Target, a BolA family transcriptional regulator from Alphaproteobacteria: MCDGADIMVSIIKIDNKLRSAFHPDYLEVSDDSLAHKGHLNYKQGTVTHIKIKIKSSSFKDKTKISMHQLIYKTLAEEIKMGLHAISIEADE

Starting antibody Fv: VH: QVQLRESGPGLVKPSQTLSLTCTVSGDSVSRGVHDWNWIRQRPGRGLEWIGYINHNGKTYYNPSLRSRIAISLETAKNQLSLRLSSVSAADTAIYYCARDHLVYYDGSDHIYFDFWGQGTLVTVSS VL: DIQMTQSPSSLSASVGDRVTITCRASHNINYSLNWYQQKPGKAPKLLIYAASVLESGVPSRFSGSGSRTDFTLTISSLQPEDFAAYYCQQFINNLATFGQGTRLEIK

Structure prediction before any mutation:
């Protein structure tokens, strides 16, 4: 591995991937990982749990399930690296 | 703060159509991340899911009630509605509207109801 | 169509007791099972999602377990405010189903 950022899930990488895939009108990605500190899947300095607020025309005609599948596909690498909880919330 | 409030007639005669409205504040019924559900509870009985509508107007109904249900959106008023046709005493219940929420957790999707209205009692009686 | 069967339908228990309520799904739902508490005259309140994840603000005496078809809600030390009805719920394939409920009465 070239550096530690390449082996860790990061909010900045997730934000960039979601912007590139969906061109959102609004996007906020929050790290919720500290609620799970001490669990087997928790790793210090990496992201395991996120909340996403997103508004994008890319989700036009999508069900909530289809929308989630698109997001999982976009974040497939991060899911393999340890991201295991995703909550998608409506923005204001 | 997300809030839901049911409204409609408290009394409906047998064989008529029950009509209810749910007004949503603090969120929009036209967003695709949440879908909007009707759930009822007959006196002394458990919860019974009726159906939901998504932001595109597509509906999904409880198979046992499907032939009598119509759920619709009034996006200009930020409302959803329920019509239940050909009612009988068995349709006497408290009717709730509820928002659903989908979370990914540990390889699977999980859908639960995160906001509920207070409920409105509808009595079907001659 | 997935059916949810709760057991028992009602039970009486004393403050401080350990209480266990079970829920069985007619089909494998993995661990996509939620638990709700409903007090008289109130809307249901989510306690647990994904079989075992406590909702924010829910007391730690509540816990959930199980997978596939068999699920358990446990209250480790019953408090007077836990007197309520409890429901399990699944929501897969665009159809939600509740268990018939368990009424918990304080002895």
């Amino acid at each position: 591995m070239c550096d530690g950022a390449d082996i860790m899930v990061s909010i900045i990488k997730i934000d960039n991937k979601l912007r590139s895939a969906f061109h959102p009108d609004y996007l906020e990605v929050s790290d919720d990982s500290l609620a799970h500190k001490g669990h087997l899947n928790y790793k210090q300095g990496t992201v395991t749990h996120i909340k996403i607020k997103i508004k994008s025309s890319s989700f036009k005609d999508k069900t909530k399930i289809s929308m989630h599948q698109l997001i999982y596909k976009t974040l497939a690498e991060e899911i393999k690296m340890g991201l295991h909880a995703i909550s998608i919330e409506a923005d204001e | 703060q997300v809030q839901l409030r049911e409204s409609g007639p408290g009394l409906v005669k047998p064989s008529q159509t029950l009509s209810l409205t749910c007004t949503v504040s603090g969120d929009s019924v036209s967003r695709g991340v949440h879908d909007w559900n009707w759930i009822r509870q007959r006196p002394g009985r458990g919860l019974e899911w009726i159906g939901y509508i998504n932001h595109n107007g597509k509906t999904y109904y409880n198979p046992s009630l499907r032939s009598r249900i119509a759920i619709s959106l009034e996006t200009a008023k930020n409302q959803l509605s329920l019509r239940l046709s050909s009612v009988s005493a068995a349709d006497t219940a408290i009717y709730y509207c509820a928002r659903d929420h989908l979370v990914y957790y540990d390889g699977s999707d999980h859908i639960y109801f995160d906001f509920w209205g207070q409920g409105t009692l509808v009595t079907v009686s001659s | 169509d997935i059916q949810m069967t709760q057991s028992p339908s009602s039970l009486s228990a004393s403050v401080g007791d350990r209480v266990t309520i079970t829920c069985r799904a007619s089909h494998n739902i993995n661990y996509s099972l939620n638990w709700y508490q409903q007090k008289p005259g109130k809307a249901p309140k989510l306690l647990i999602y994904a079989a075992s994840v406590l909702e924010s603000g829910v007391p730690s005496r509540f816990s959930g377990s199980g997978s596939r078809t068999d699920f358990t809600l446990t209250i480790s030390s019953l408090q007077p405010e836990d007197f309520a009805a409890y429901y399990c719920q699944q929501f897969i394939n665009n159809l939600a189903t509740f268990g018939q409920g368990t009424r918990l009465e304080i002895k």

The site covered a target helix bearing Lys64, Met67, His68 and Tyr72, a strand running from Ala85 to Asp91, and nearby loop residues including Lys62, Thr63 and His84. All the starting contacts came from the heavy-chain loops CDR-H1 and CDR-H3, with none from light-chain residues. Numbering is sequential along each chain and follows no antibody scheme. All structures and binding outcomes were computed, and none was measured.

## Mutant 1: position 32

With isoleucine in place of heavy-chain Gly32, the predicted interface was better than that of the starting design. Glycine had only grazed target Lys64 and Met67, whereas isoleucine packed against Lys62, Thr63 and Met67. A branched hydrocarbon probably suited the methionine and the nonpolar parts of its neighbours. Heavy-chain Leu102 lost a backbone hydrogen bond to target His68, but the mutant became the running best.

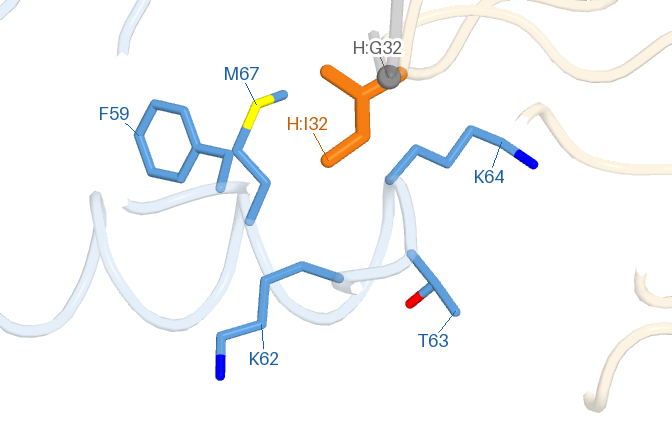
Isoleucine (new side chain, orange) in place of heavy-chain Gly32 (old residue, gray), with target Lys62, Thr63, Lys64 and Met67 in blue. In every panel, a dashed line is a polar contact in that particular model; the description keeps to bonds found in a majority of the models.

## Mutant 2: position 103

The mutant with tyrosine in place of heavy-chain Val103 was predicted to bind about as well as the running best. Valine had made only glancing contact with target Ile86 and Ser87 on the strand. The larger ring lay against both, but the extra contact brought no evident benefit, and valine stayed.

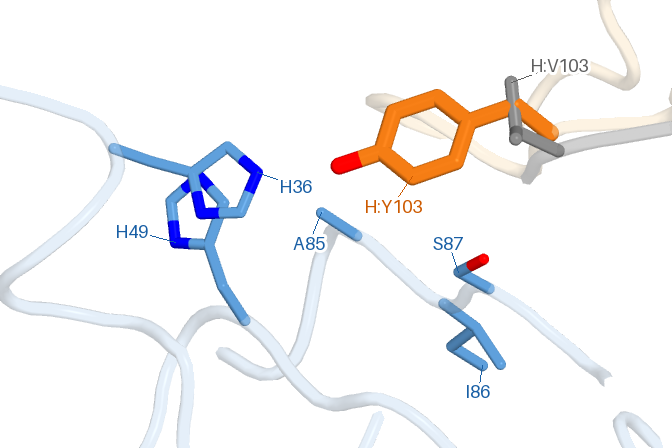
Tyrosine in place of heavy-chain Val103, near target Ala85, Ile86 and Ser87.

## Mutant 3: positions 106 and 109

Asparagine in place of heavy-chain Asp106, together with proline in place of heavy-chain Asp109, sharply compromised predicted affinity. Asp106 had hydrogen-bonded to target Asn41 and the His84 backbone, and Asp109 to target Tyr72. The mutant could not be placed reliably on the target, so its contacts were unknown. Proline restricts the backbone and may have distorted CDR-H3, but neither substitution was tested alone. Both were dropped.

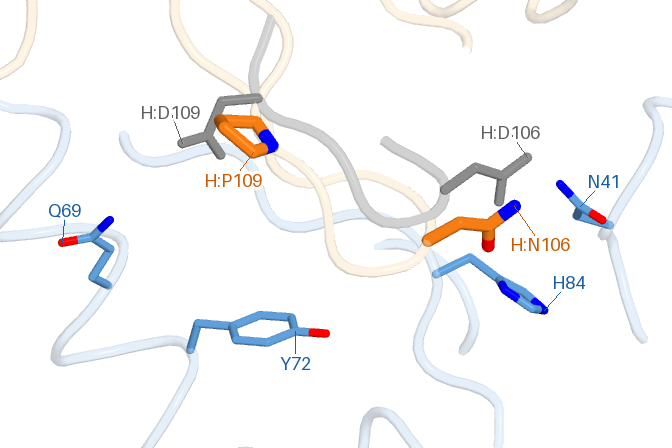
Asparagine in place of heavy-chain Asp106 and proline in place of Asp109, with target Asn41, Gln69, Tyr72 and His84.

## Mutant 4: positions 56 and 106

With arginine in place of heavy-chain Asn56 and tyrosine in place of heavy-chain Asp106, the binder outperformed the running best in the prediction. In CDR-H2, asparagine had scarcely reached target Asp61, whereas the long, positive arginine formed a salt bridge with it. Tyrosine kept the backbone hydrogen bond and packing with target His84, added another hydrogen bond to it, and rested against Asn41 where aspartate had hydrogen-bonded. Either substitution could have supplied the gain, and both were carried forward.

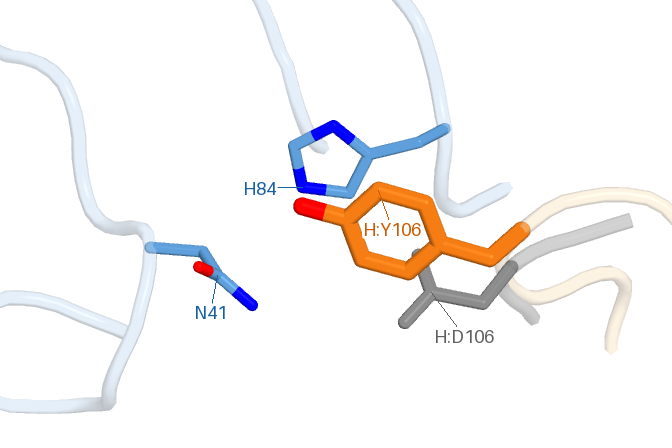
Tyrosine in place of heavy-chain Asp106, beside target Asn41 and His84.

## Mutant 5: position 104

Leucine in place of heavy-chain Tyr104 read as a large loss in predicted affinity. Tyrosine had spanned target Tyr72, Ile79, His84 and Ile86, between helix and strand. Leucine kept the backbone hydrogen bond to Ile86 and packed on Tyr72 and Ile86, but no longer reached Ile79 or His84. Hydrophobicity without the ring's length and breadth seemed insufficient, and tyrosine was retained.

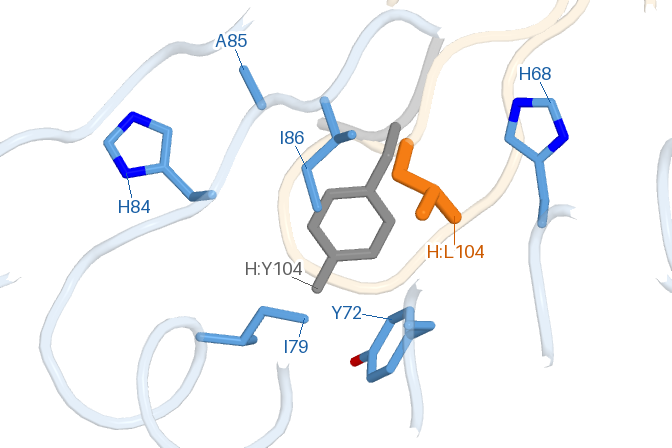
Leucine in place of heavy-chain Tyr104, among target Tyr72, Ile79, His84 and Ile86.

## Mutant 6: position 100

The modelled interface with phenylalanine in place of heavy-chain Asp100 was far worse than that of the running best. Aspartate had formed a salt bridge with target Lys64, while phenylalanine found no stable contact with the target. Heavy-chain Ile32 also came away from target Lys62 and Thr63. New salt bridges to target Glu89 did not compensate, suggesting that Lys64 needed its negative partner here. Aspartate stayed.

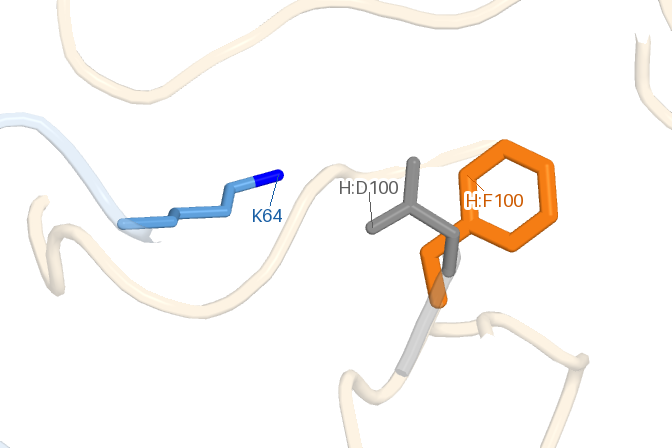
Phenylalanine in place of heavy-chain Asp100, with target Lys64.

## Mutant 7: position 33

The mutant with serine in place of heavy-chain Val33 was a stronger predicted binder than the running best. Valine had packed on target Met67, Ile88, Glu89 and Ala90. Serine kept only the last two but added a hydrogen bond to the Ala90 backbone, so a small hydroxyl group may have suited this stretch of strand better than a hydrocarbon. Although heavy-chain Arg56 lost its salt bridge to target Asp61, this mutant became the running best.

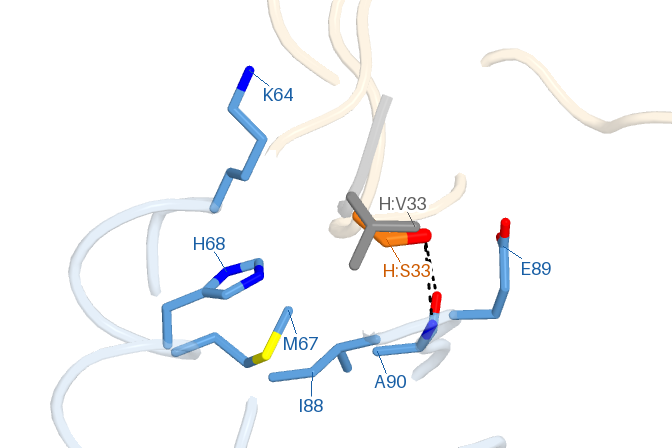
Serine in place of heavy-chain Val33, near target Met67, Ile88, Glu89 and Ala90.

## Mutant 8: position 109

Methionine in place of heavy-chain Asp109 left predicted affinity about the same. Aspartate had both packed on and hydrogen-bonded to target Tyr72. Methionine gave up that bond but lay along the helix against Ile65 and Tyr72, apparently an even trade of polar contact for nonpolar. The substitution was not adopted.

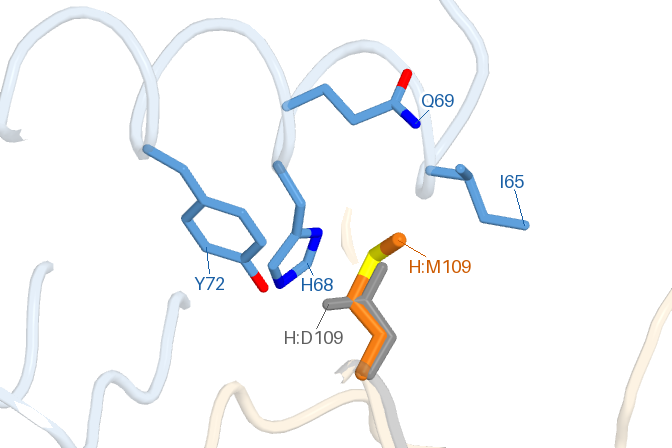
Methionine in place of heavy-chain Asp109, beside target Ile65, His68, Gln69 and Tyr72.

## Mutant 9: positions 32 and 106

With glycine in place of heavy-chain Ile32 and aspartate in place of heavy-chain Tyr106, the binder was predicted to underperform the running best. Both were returns to starting residues. Isoleucine had by now covered target Lys62, Thr63, Met67, Ala90 and Asp91, a patch that glycine only brushed. Aspartate hydrogen-bonded to target Asn41 and kept the backbone bond to His84, but lost tyrosine's other contacts there. Reduced packing at either position could explain the loss, and neither reversion was kept.

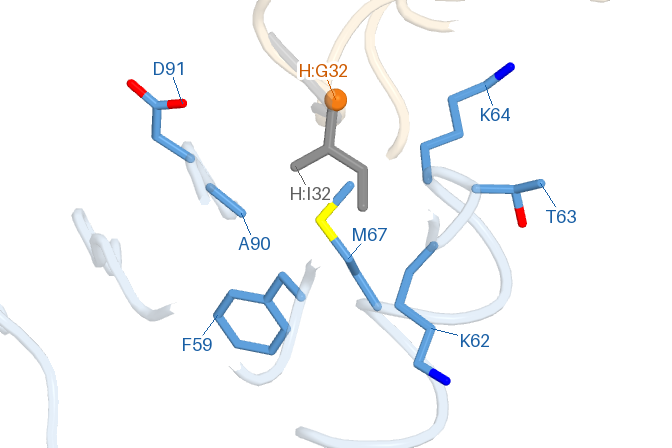
Glycine in place of heavy-chain Ile32, with target Lys62, Thr63, Met67, Ala90 and Asp91.

## Mutant 10: positions 33 and 106

Valine in place of heavy-chain Ser33, combined with glycine in place of heavy-chain Tyr106, came out as a large loss in expected affinity. Valine regained target Met67 and Ile88 but gave up the hydrogen bond to Ala90, and neighbouring heavy-chain His34 lost its bond to target Glu89. Glycine held target His84 through the backbone alone and may have loosened the loop. Mutant 7 suggested that valine accounted for some of the loss, but glycine's share was not isolated. Both were discarded.

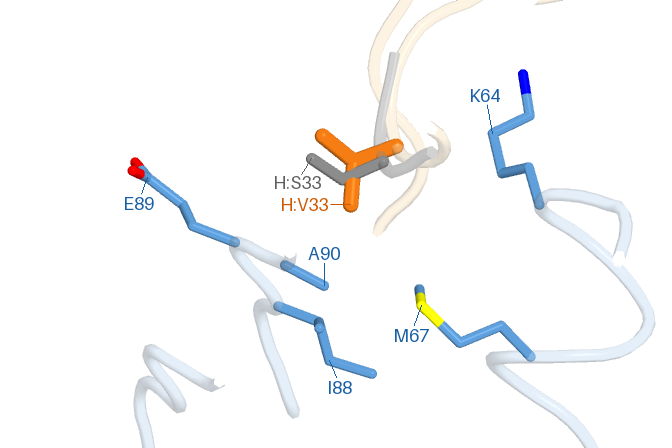
Valine in place of heavy-chain Ser33, near target Met67, Ile88, Glu89 and Ala90.

## Mutant 11: position 32

For serine in place of heavy-chain Ile32, the computed interface was much worse than that of the running best. Serine still touched target Met67 and made hydrogen bonds to Asp91 and the Ala90 backbone, but isoleucine's packing on Lys62 and Thr63 disappeared. Heavy-chain His55 also lost its bond to the target Lys62 backbone. Added hydrogen bonds apparently could not replace nonpolar bulk here, so isoleucine stayed.

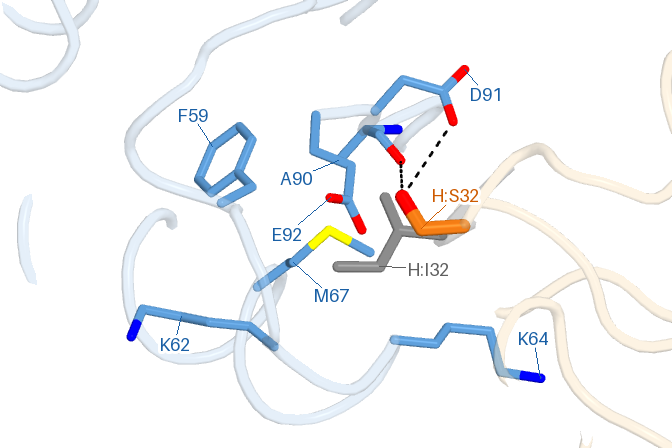
Serine in place of heavy-chain Ile32, with target Lys62, Met67, Ala90 and Asp91.

## Mutant 12: position 102

The mutant with threonine in place of heavy-chain Leu102 was modelled as roughly equivalent to the running best. Threonine preserved leucine's packing on target Lys64 and His68 and added a hydrogen bond to Lys64. This spot on the helix seemed to accept a smaller, more polar residue without rewarding it. Leucine was retained.

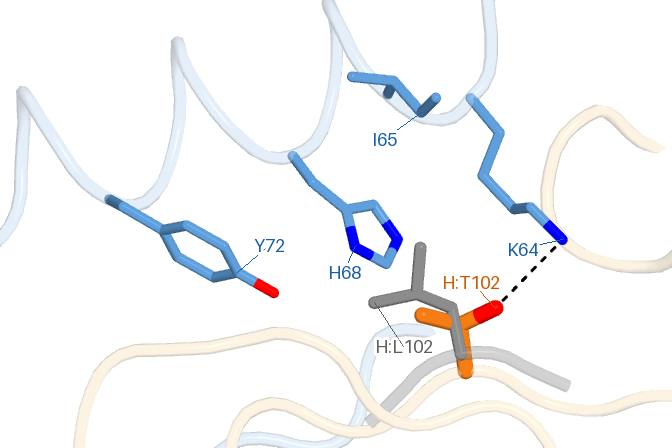
Threonine in place of heavy-chain Leu102, beside target Lys64, Ile65 and His68.

## Mutant 13: positions 32 and 104

Valine in place of heavy-chain Ile32, along with asparagine in place of heavy-chain Tyr104, severely reduced predicted affinity. The shorter valine kept target Thr63, Met67 and Ala90 but lost Lys62 and Asp91. Asparagine kept the backbone bond to target Ile86 but packed only on Tyr72, leaving Ile79 and His84. Given mutant 5, losing the ring was a plausible cause, although valine may also have contributed. Neither was carried forward.

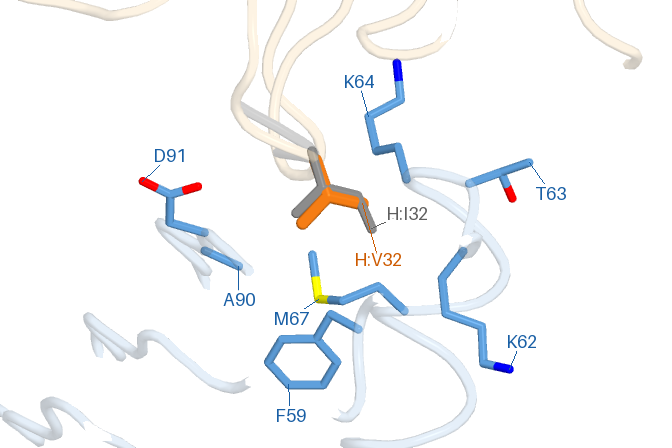
Valine in place of heavy-chain Ile32, with target Lys62, Thr63, Met67, Ala90 and Asp91.

## Mutant 14: positions 103 and 105

With methionine in place of heavy-chain Val103 and histidine in place of heavy-chain Tyr105, the binder roughly matched the running best in predicted affinity. Methionine lay across target Ala85, Ile86 and Ser87, reaching more of the strand than valine had. Histidine, like the tyrosine before it, only skimmed target His84. As in mutant 2, more contact from position 103 came with no clear gain, and the running best was unchanged.

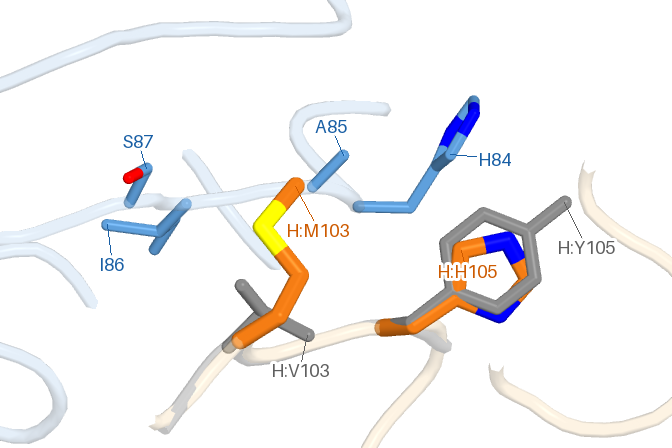
Methionine in place of heavy-chain Val103 and histidine in place of Tyr105, along target His84, Ala85, Ile86 and Ser87.

## Mutant 15: position 106

Phenylalanine in place of heavy-chain Tyr106 made no real difference to predicted affinity. It packed on target Asn41 and His84 and kept the backbone hydrogen bond to His84, while tyrosine's additional bond to that residue was lost. The hydroxyl therefore seemed dispensable, though tyrosine remained in the running best.

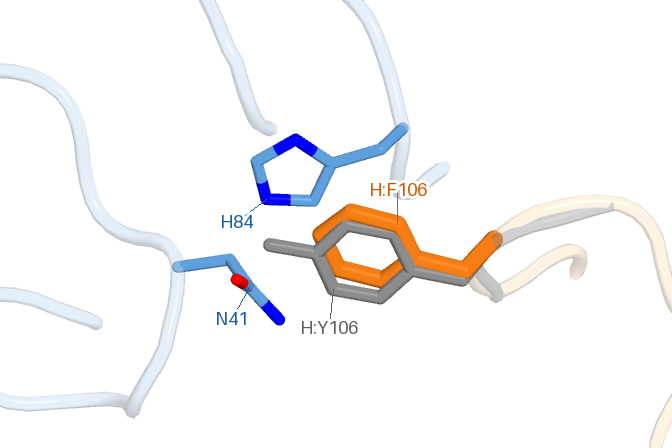
Phenylalanine in place of heavy-chain Tyr106, beside target Asn41 and His84.

## Mutant 16: positions 56 and 106

With asparagine in place of heavy-chain Arg56 and leucine in place of heavy-chain Tyr106, the predicted interface was about equal to that of the running best. Arginine had only been resting against target Asp61, and asparagine instead hydrogen-bonded to the Lys62 backbone. Leucine packed on target Asn41 and His84 and kept the backbone bond, much as phenylalanine had. Unless the two effects cancelled, neither a charge at 56 nor a ring at 106 was essential. The pair was not adopted.

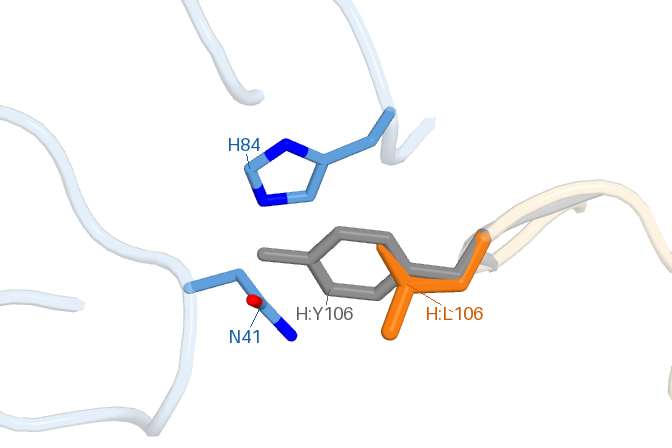
Leucine in place of heavy-chain Tyr106, beside target Asn41 and His84.

## Mutant 17: position 104

The mutant with valine in place of heavy-chain Tyr104 was a far weaker predicted binder than the running best. Valine touched target His68 and Tyr72 and kept the backbone bond to Ile86, but lost the packing on Ile79, His84 and Ile86. Heavy-chain Asp109 also parted from target Tyr72. As with leucine and asparagine, the side chain was probably too short to fill the space between helix and strand, and tyrosine stayed.

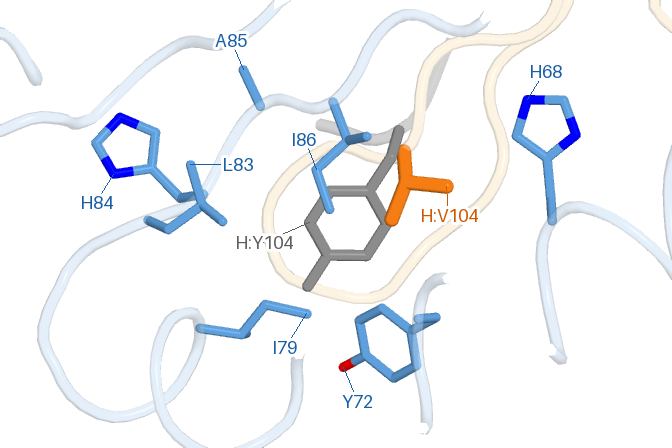
Valine in place of heavy-chain Tyr104, among target His68, Tyr72, Ile79, His84 and Ile86.

## Final design

Mutant 7 was the best overall, with this sequence: VH: QVQLRESGPGLVKPSQTLSLTCTVSGDSVSRISHDWNWIRQRPGRGLEWIGYINHRGKTYYNPSLRSRIAISLETAKNQLSLRLSSVSAADTAIYYCARDHLVYYYGSDHIYFDFWGQGTLVTVSS VL: DIQMTQSPSSLSASVGDRVTITCRASHNINYSLNWYQQKPGKAPKLLIYAASVLESGVPSRFSGSGSRTDFTLTISSLQPEDFAAYYCQQFINNLATFGQGTRLEIK

It carried four heavy-chain substitutions: isoleucine in place of Gly32, serine in place of Val33, arginine in place of Asn56 and tyrosine in place of Asp106. It was predicted to bind far better than the starting design, and its interface was modelled with confidence.

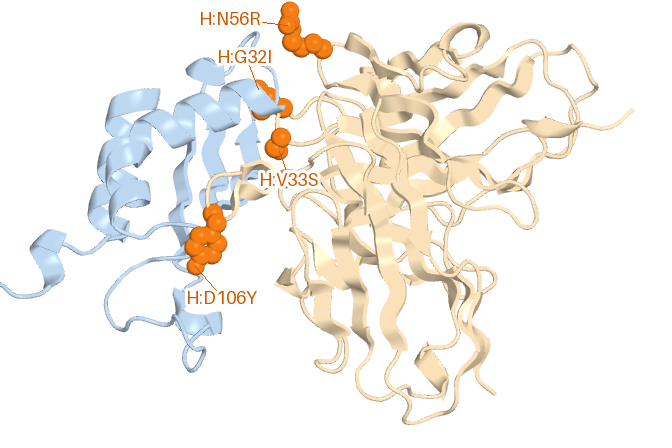
The whole final complex, with the target in pale blue, the binder in pale orange and the side chains that differ from the start as orange spheres.

## What the predictions favored

The predictions favored an interface built on four heavy-chain positions. Tyr104 supplied a large ring reaching target Tyr72, Ile79, His84 and Ile86, and Asp100 a negative charge for target Lys64. Ile32 laid nonpolar bulk over target Lys62, Thr63 and Met67, while the adjacent Ser33 offered a small hydrogen-bonding group to the target Ala90 backbone.

At heavy-chain position 106, tyrosine, phenylalanine and leucine all appeared suitable, each packing on target His84 and keeping the backbone bond to it. Heavy-chain positions 56, 102, 103, 105 and 109 each tolerated at least one other residue, without predicted gain.

The changes to avoid were a smaller side chain at heavy-chain 104, a hydrophobic ring replacing the charge at 100, and serine or glycine at 32. Valine was less favorable than serine at 33. Glycine at 106 and proline at 109 were also suspect, although each was seen only alongside another substitution.